Antibody Fv variants against a bacterial glutaredoxin domain-containing protein

The target is a glutaredoxin domain-containing protein from bacteria, with the sequence MKEVIVYSKNLCGYCVQAKNWLKSKNIEFKEINIEEQLEAREFVISQGHRTMPQIYIEGQSIGGYQQLIQLNESAFN

The starting Fv (each chain numbered sequentially, H: for heavy and L: for light, with target residues unprefixed) is VH: EVQLVESGGGLVQPGGSLRLSCSASGFTFKGSLFHWVRQVPGKGLVWISFTMSYINKNAYADSVRGRFIISRDNAKNTLYLEMNNLRGEDTAVYYCARPRGRTLDWGQGTLVTVSS VL: DIQLTQSPDSLAVSLGERATINCKSSQSLLILDNRKNLLNWYQQRPGQPPRLLIHWGTTLGSGVPDRFSGSGFGTDFTLTITSLQAEDVAIYYCQQYTHYTMTFGQGTKLEIK

Structure prediction before any mutation:
Amino acid sequence: MKEVIVYSKNLCGYCVQAKNWLKSKNIEFKEINIEEQLEAREFVISQGHRTMPQIYIEGQSIGGYQQLIQLNESAFN
Amino acid sequence: EVQLVESGGGLVQPGGSLRLSCSASGFTFKGSLFHWVRQVPGKGLVWISFTMSYINKNAYADSVRGRFIISRDNAKNTLYLEMNNLRGEDTAVYYCARPRGRTLDWGQGTLVTVSS
Amino acid sequence: DIQLTQSPDSLAVSLGERATINCKSSQSLLILDNRKNLLNWYQQRPGQPPRLLIHWGTTLGSGVPDRFSGSGFGTDFTLTITSLQAEDVAIYYCQQYTHYTMTFGQGTKLEIK
Repeated sequence: MKEVIVYSKNLCGYCVQAKNWLKSKNIEFKEINIEEQLEAREFVISQGHRTMPQIYIEGQSIGGYQQLIQLNESAFN
Repeated sequence: EVQLVESGGGLVQPGGSLRLSCSASGFTFKGSLFHWVRQVPGKGLVWISFTMSYINKNAYADSVRGRFIISRDNAKNTLYLEMNNLRGEDTAVYYCARPRGRTLDWGQGTLVTVSS
Repeated sequence: DIQLTQSPDSLAVSLGERATINCKSSQSLLILDNRKNLLNWYQQRPGQPPRLLIHWGTTLGSGVPDRFSGSGFGTDFTLTITSLQAEDVAIYYCQQYTHYTMTFGQGTKLEIK
């Protein structure tokens, strides 16, 4: 299984939807709330992201919720 | 004012070890990402390592994997690079670098020379 | 692993003339959700650390003269200096940071002809 990281923030509907989508596919992931982790917030800013969530698979950005739901399960293996 | 200051460079024999330090001031160290980048004199810049503590991830270029160890001490505002089993090709100026929004903060560099 | 290849490796340009440096990435540097290209350009003068010139393909860094400009998309990027000054003698690097690692081009040495 590939490493999956979800960057999130408080009060984020798409963050909830992204986590639910991953759970529904039995895909393990790590959630990093950028309001709680200043190092993570700096990373997200350094990458030019302006919205949450941001999904990373094996260190590669795949975008947000809209991009996530277009992936099939083979992207996570 | 933002400052990154590398130290600990010097002359070392092949097979030897050094520990580099990067002292930081003028910003919140704990909330920052850090990289080590080196430059062989007269040649280009080459990334060698990063640390991303919120996911417990340290990464290394293939050329240094297993020999170099990146670490940080948030209480001392200091980044470290422990260099072991040094080789001639490790001779370079070593920079610590910090992504900050749209830019990258750099130190002045510290020279490591690996020679008999 | 993203590789950046610059061309030329060196060039000599007369004062006041135009210098052009190219950078090619082995993978697209485009961020899909905002269409930004995460490619930076740095200037390094002898004995100094690198200085940011252009971030995200086209945006000038703070305090950078507007004779510097960046262009490109995806995998192909260009740094242009439209009126070369003596202080522009340096090595220029393209750099990317789209993942946890960063990569630099091999550098382009710019000299006054």

Every structure here is computed, and every statement about binding is a prediction rather than a measurement.

The first mutant carries Y to H at position H:54, in CDR-H2. The tyrosine hydrogen bonds to Y7 and lies against I32, Q37, E39 and A40. Predicted affinity increases. The histidine keeps the Y7 bond, gives up Q37, reaches F43 and hydrogen bonds to E39 through both side chain and backbone. A smaller ring with two nitrogens probably suits this partly polar site between strand and helix. This mutant becomes the parent sequence.

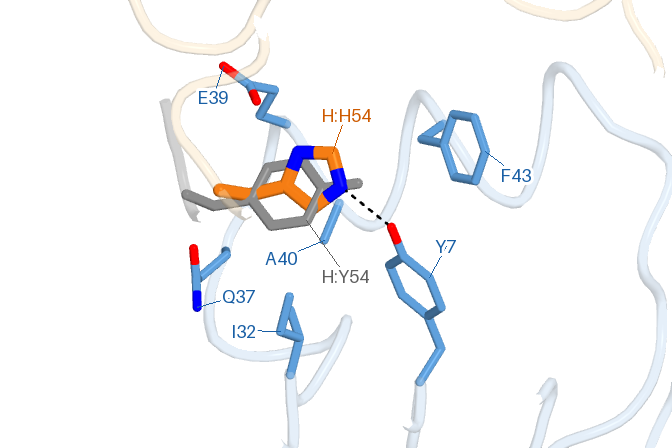
Y to H at H:54 with Y7, I32, Q37, E39, A40 and F43, showing the old side chain in gray, the new in orange and target residues in blue. The close-ups each come from a single predicted structure, whose polar contacts are dashed; a bond that most other predictions lack is treated as absent in the text.

Next come R to Y at position H:100, L to P at L:32 and H to G at L:99. The arginine has no steady contact, the leucine touches Q67 and the histidine Q60. The mutant is a better predicted binder. H:Y100 meets E42, L:P32 has no steady partner, and the L:G99 backbone bonds to Q47. L:Y100 loses Y7 and Y56 but gains a backbone bond with G59. Glycine may let CDR-L3 settle closer, though no replacement can be credited alone. All three are carried forward.

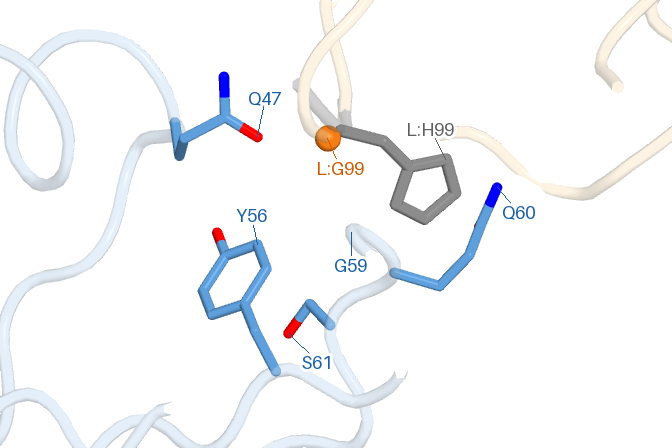
H to G at L:99 with Q47, Y56, G59, Q60 and S61.

G to D at position H:31 is combined with D to S at L:33 and L to N at L:38. The glycine grazes L38, E39 and E42, the aspartate touches H49 and hydrogen bonds to R50, T51 and Q54, and the leucine rests against Q47 and G48. Computed binding goes up. H:D31 contacts L38, L:N38 bonds to the Q47 backbone, L:Y97 regains F43 and L:Y100 regains Y56. L:S33 gives up the aspartate's bonds, so these appear dispensable, perhaps offset by a closer fit along the helix. The three replacements join the parent sequence.

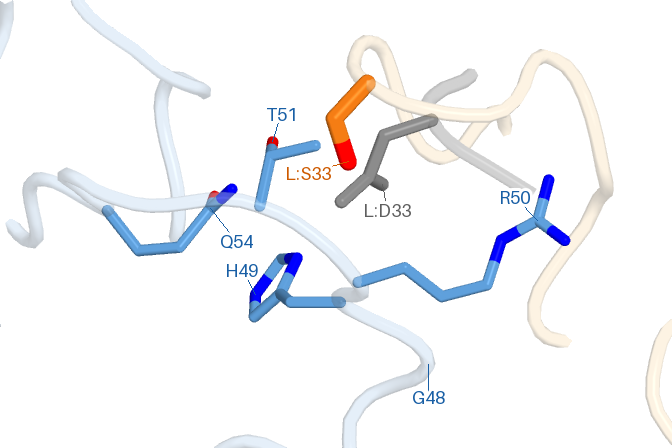
D to S at L:33 with G48, H49, R50, T51 and Q54.

The following mutant has S to D at position H:32, Y to A at H:100 and Y to R at L:97. H:S32 skims E39 and H:Y100 touches E42, while L:Y97 lies against F43 and S46 and bonds to Q47 through its backbone. Predicted affinity decreases sharply. H:D32 sits near the like charge of E42, the alanine loses E42, and the arginine keeps only the Q47 bond. Repulsion and lost ring contacts may both contribute. The parent sequence stays.

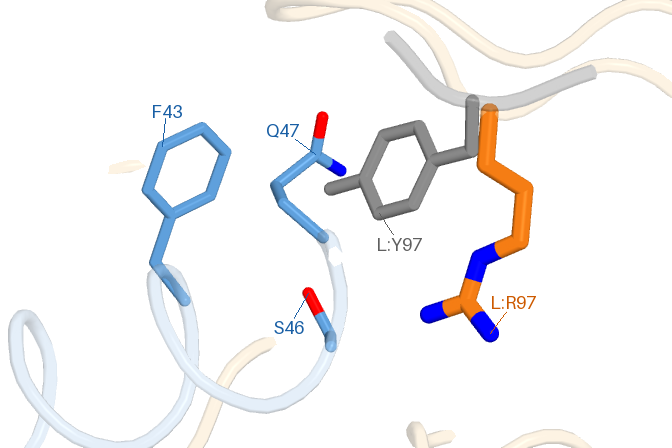
Y to R at L:97 with F43, S46 and Q47.

Y to Q at position H:100 comes with Y to H at L:97 and G to L at L:99, positions that contact E42, the F43 to Q47 stretch, and Q47 respectively. This is a much poorer predicted binder and is set aside. The glutamine loses E42, and the histidine keeps F43 and Q47 but not S46. The leucine trades the Q47 bond for F43, Y56 and G59. Its bulk may displace the light chain, since CDR-L1 loses G48, G63 and Q67.

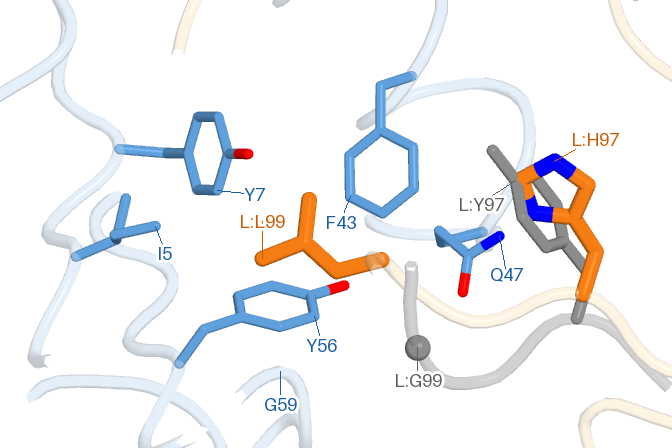
G to L at L:99 and Y to H at L:97 with I5, Y7, F43, Q47, Y56 and G59, the old binder laid onto the new pose.

The next replacements are L to R at position L:60, G to A at L:61 and Y to N at L:97. Of the old residues, only the tyrosine holds the target, at F43, S46 and Q47. The set is predicted to diminish binding greatly and is dropped. L:R60 and L:A61 still make no steady contact, and L:N97 retains only the Q47 bond. The missing ring is the visible change, but indirect effects from CDR-L2 are possible.

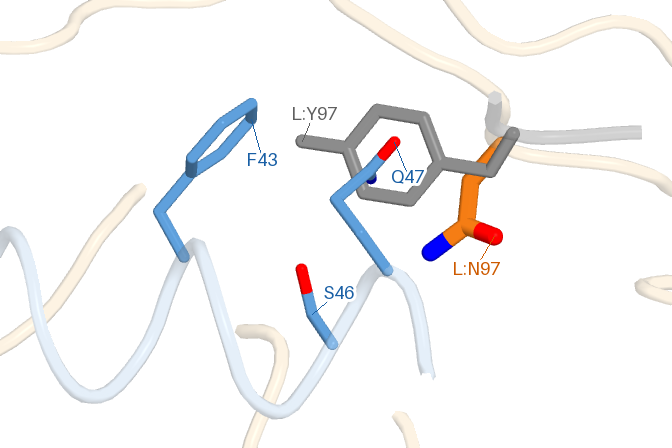
Y to N at L:97 with F43, S46 and Q47.

S to P at position H:32 and G to R at H:101 accompany Y to D at L:97. The serine lightly contacts E39, the glycine E42, I45 and S46, and the tyrosine holds F43, S46 and Q47. Computed binding goes down steeply, leaving the parent sequence in place. The proline meets E39, E42 and F43, but the arginine only grazes S46 and the aspartate Q47. H:L33 and H:S53 both lose E39, suggesting a shifted grip on the helix.

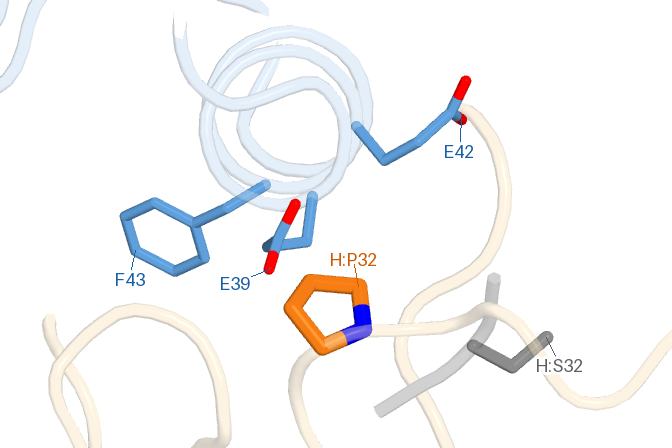
S to P at H:32 with E39, E42 and F43, the old binder laid onto the new pose.

Another mutant combines D to S at position H:31, M to R at H:52 and Y to L at L:97. The aspartate touches L38, and the other two both contact F43. Predicted affinity falls far, and the mutant is discarded. The complex is too uncertain for contacts to be read. Placing a charge beside the hydrophobic F43 could be costly, but this is conjecture.

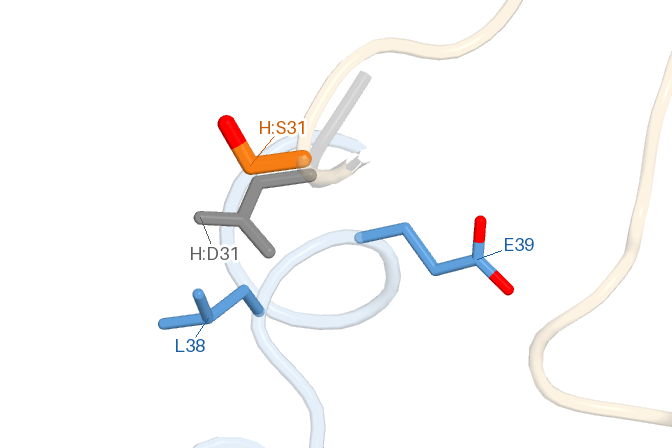
D to S at H:31 with L38 and E39.

L to I at position H:33 and G to A at H:101 are tried with Y to L at L:97. H:L33 lies against E39 and F43, H:G101 skims the helix, and L:Y97 contacts F43, S46 and Q47. The result is a far poorer predicted binder, and is not kept. The isoleucine preserves the leucine's contacts and the alanine gains a backbone bond with S46. However, L:L97 misses F43 and S46, and L:N38 loses its Q47 bond. Hydrophobicity alone may not substitute for the ring.

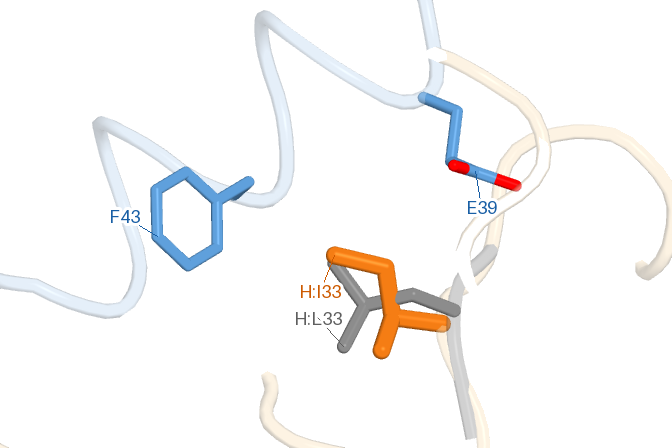
L to I at H:33 with E39 and F43.

L to Y at position H:33 is made alone, at the leucine touching E39 and F43. It is predicted to diminish binding strongly and is not adopted. The tyrosine keeps both contacts and adds E42, yet L:Y97 loses F43, L:N38 its Q47 bond and L:I31 its contact with G48. The larger ring probably pushes the helix away from the light chain.

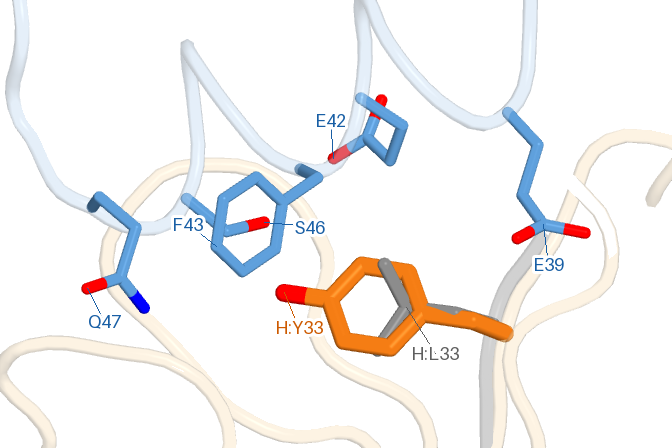
L to Y at H:33 with E39, E42, F43, S46 and Q47.

Y to N at position L:97 now appears by itself, replacing the ring against F43 and S46. Predicted affinity decreases, though less than when the CDR-L2 replacements accompany it. The asparagine keeps the Q47 bond and adds one to the S46 backbone, but leaves F43, and H:Y100 loses E42. In this setting the polar gain apparently does not repay the lost packing, and the tyrosine stays.

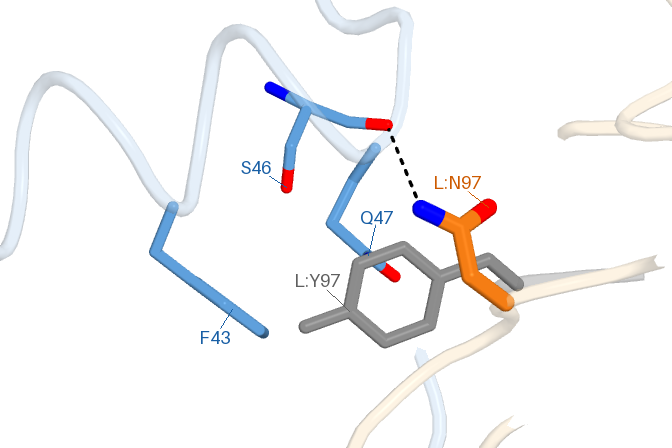
Y to N at L:97 with F43, S46 and Q47.

The next mutant has S to Y at position H:53, where the serine's backbone bonds to E39. Computed binding goes down markedly, so the serine remains. The backbone bond survives, but the ring finds no partner, while H:H54 loses packing against E39, L:N38 its Q47 bond and L:Y97 its F43 contact. The added bulk may disturb how the Fv sits.

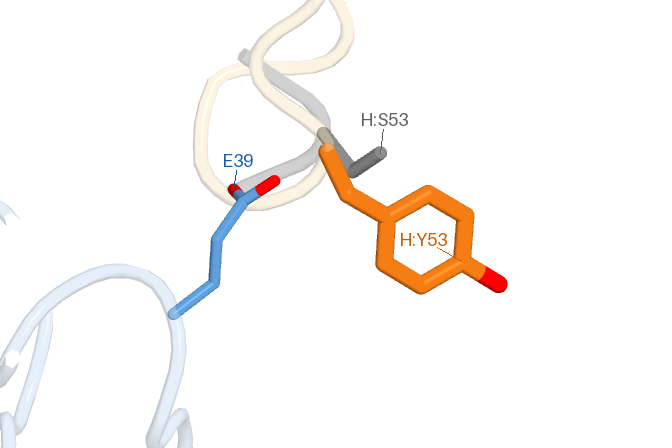
S to Y at H:53 with E39.

L to P at position H:33, K to L at H:57 and Y to L at L:100 come together. H:L33 touches E39 and F43, H:K57 forms a salt bridge with E3, and L:Y100 contacts F43, Y56 and G59. The mutant is a much poorer predicted binder and is dropped. The proline adds E42, but H:L57 exchanges the salt bridge for contact with I5, L:L100 loses Y56, and H:H54 loses Y7 and A40. A weaker hold on the strands is a plausible cause.

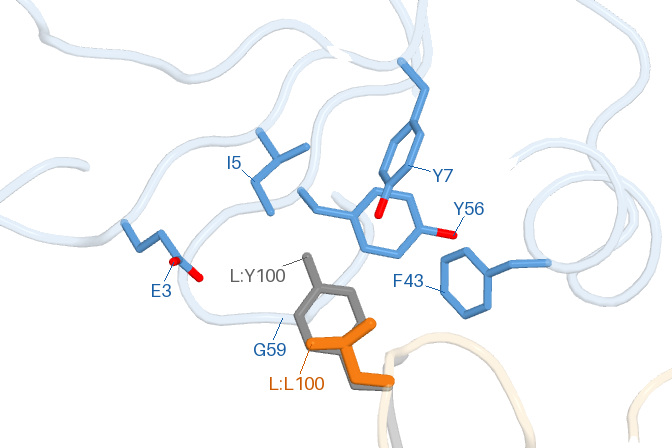
Y to L at L:100 with E3, I5, Y7, F43, Y56 and G59.

Y to K at position L:100 alone replaces the residue that lies against F43 and Y56 and pairs its backbone with G59. Predicted affinity decreases greatly, and the parent sequence is retained. The lysine only brushes E58, G59 and Q60. A flexible, charged chain seems unable to fill this aromatic site, even with a glutamate nearby.

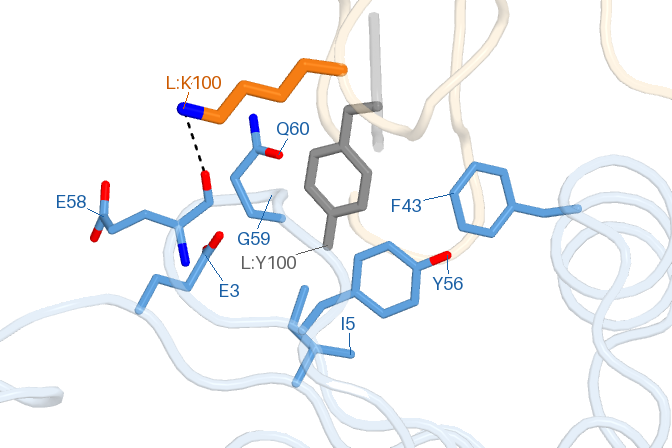
Y to K at L:100 with E3, I5, F43, Y56, E58, G59 and Q60.

L to N at position H:33 is joined by S to T at H:53 and T to L at L:98. The leucine contacts E39 and F43, the serine bonds to E39, and the threonine grazes Q47, Y56, Q60 and S61. Together they are predicted to diminish binding substantially, and none is kept. H:T53 holds its bond and L:L98 only skims Q47. H:N33 loses F43 and H:H54 its side-chain bond to E39, either of which could matter.

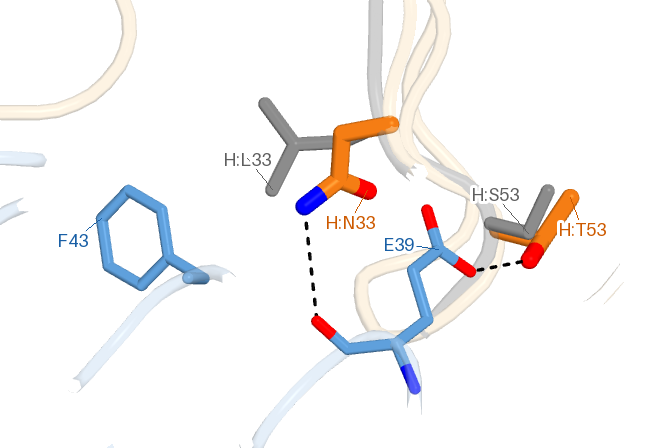
L to N at H:33 and S to T at H:53 with E39 and F43.

P to V at position H:99 and R to P at H:102 are combined with Y to N at L:97. The proline grazes S46, the arginine has no steady contact, and the tyrosine holds F43, S46 and Q47. Computed binding is about unchanged, and the parent sequence stands. L:N97 keeps only the Q47 bond, and the new CDR-H3 residues make just glancing contacts. Since the asparagine alone lowers predicted affinity, the CDR-H3 pair seems to compensate, though the contacts do not show how.

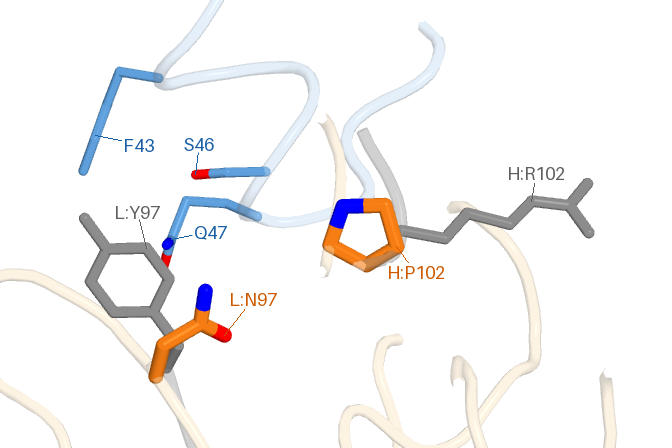
Y to N at L:97 and R to P at H:102 with F43, S46 and Q47.

The best design overall is the third mutant, a far better predicted binder than the start, with a confidently modelled interface. It carries H:D31, H:H54, H:Y100, L:P32, L:S33, L:N38 and L:G99, and its sequence is VH: EVQLVESGGGLVQPGGSLRLSCSASGFTFKDSLFHWVRQVPGKGLVWISFTMSHINKNAYADSVRGRFIISRDNAKNTLYLEMNNLRGEDTAVYYCARPYGRTLDWGQGTLVTVSS VL: DIQLTQSPDSLAVSLGERATINCKSSQSLLIPSNRKNNLNWYQQRPGQPPRLLIHWGTTLGSGVPDRFSGSGFGTDFTLTITSLQAEDVAIYYCQQYTGYTMTFGQGTKLEIK

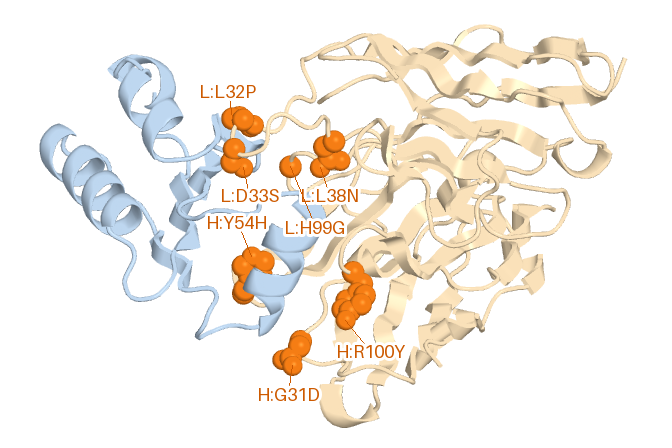
The final complex, with the target in pale blue, the binder in pale orange and the side chains that differ from the start as orange spheres.

The predictions favor a binder that surrounds the helix from L38 to Q47, centered on F43. That ring is met by leucine at H:33, methionine at H:52, histidine at H:54 and tyrosines at L:97 and L:100. Single replacements give the clearest support to H:L33, L:Y100 and H:H54, which bridges Y7 and E39. Tyrosine is preferred at L:97, although asparagine is tolerated with an altered CDR-H3.

Polar contacts frame this core. H:R72 and H:K57 form salt bridges with E39 and E3, the small H:S53 bonds to E39 through its backbone, and L:N38, L:Y97 and L:G99 bond to Q47. The predictions disfavor large rings at H:33 or H:53 and lysine at L:100. Less certainly, because these come only in combinations, they disfavor an acid near E42, a charge beside F43 and bulk at L:99. Extra contacts at one position appear to help little when they loosen the hold on F43 and Q47.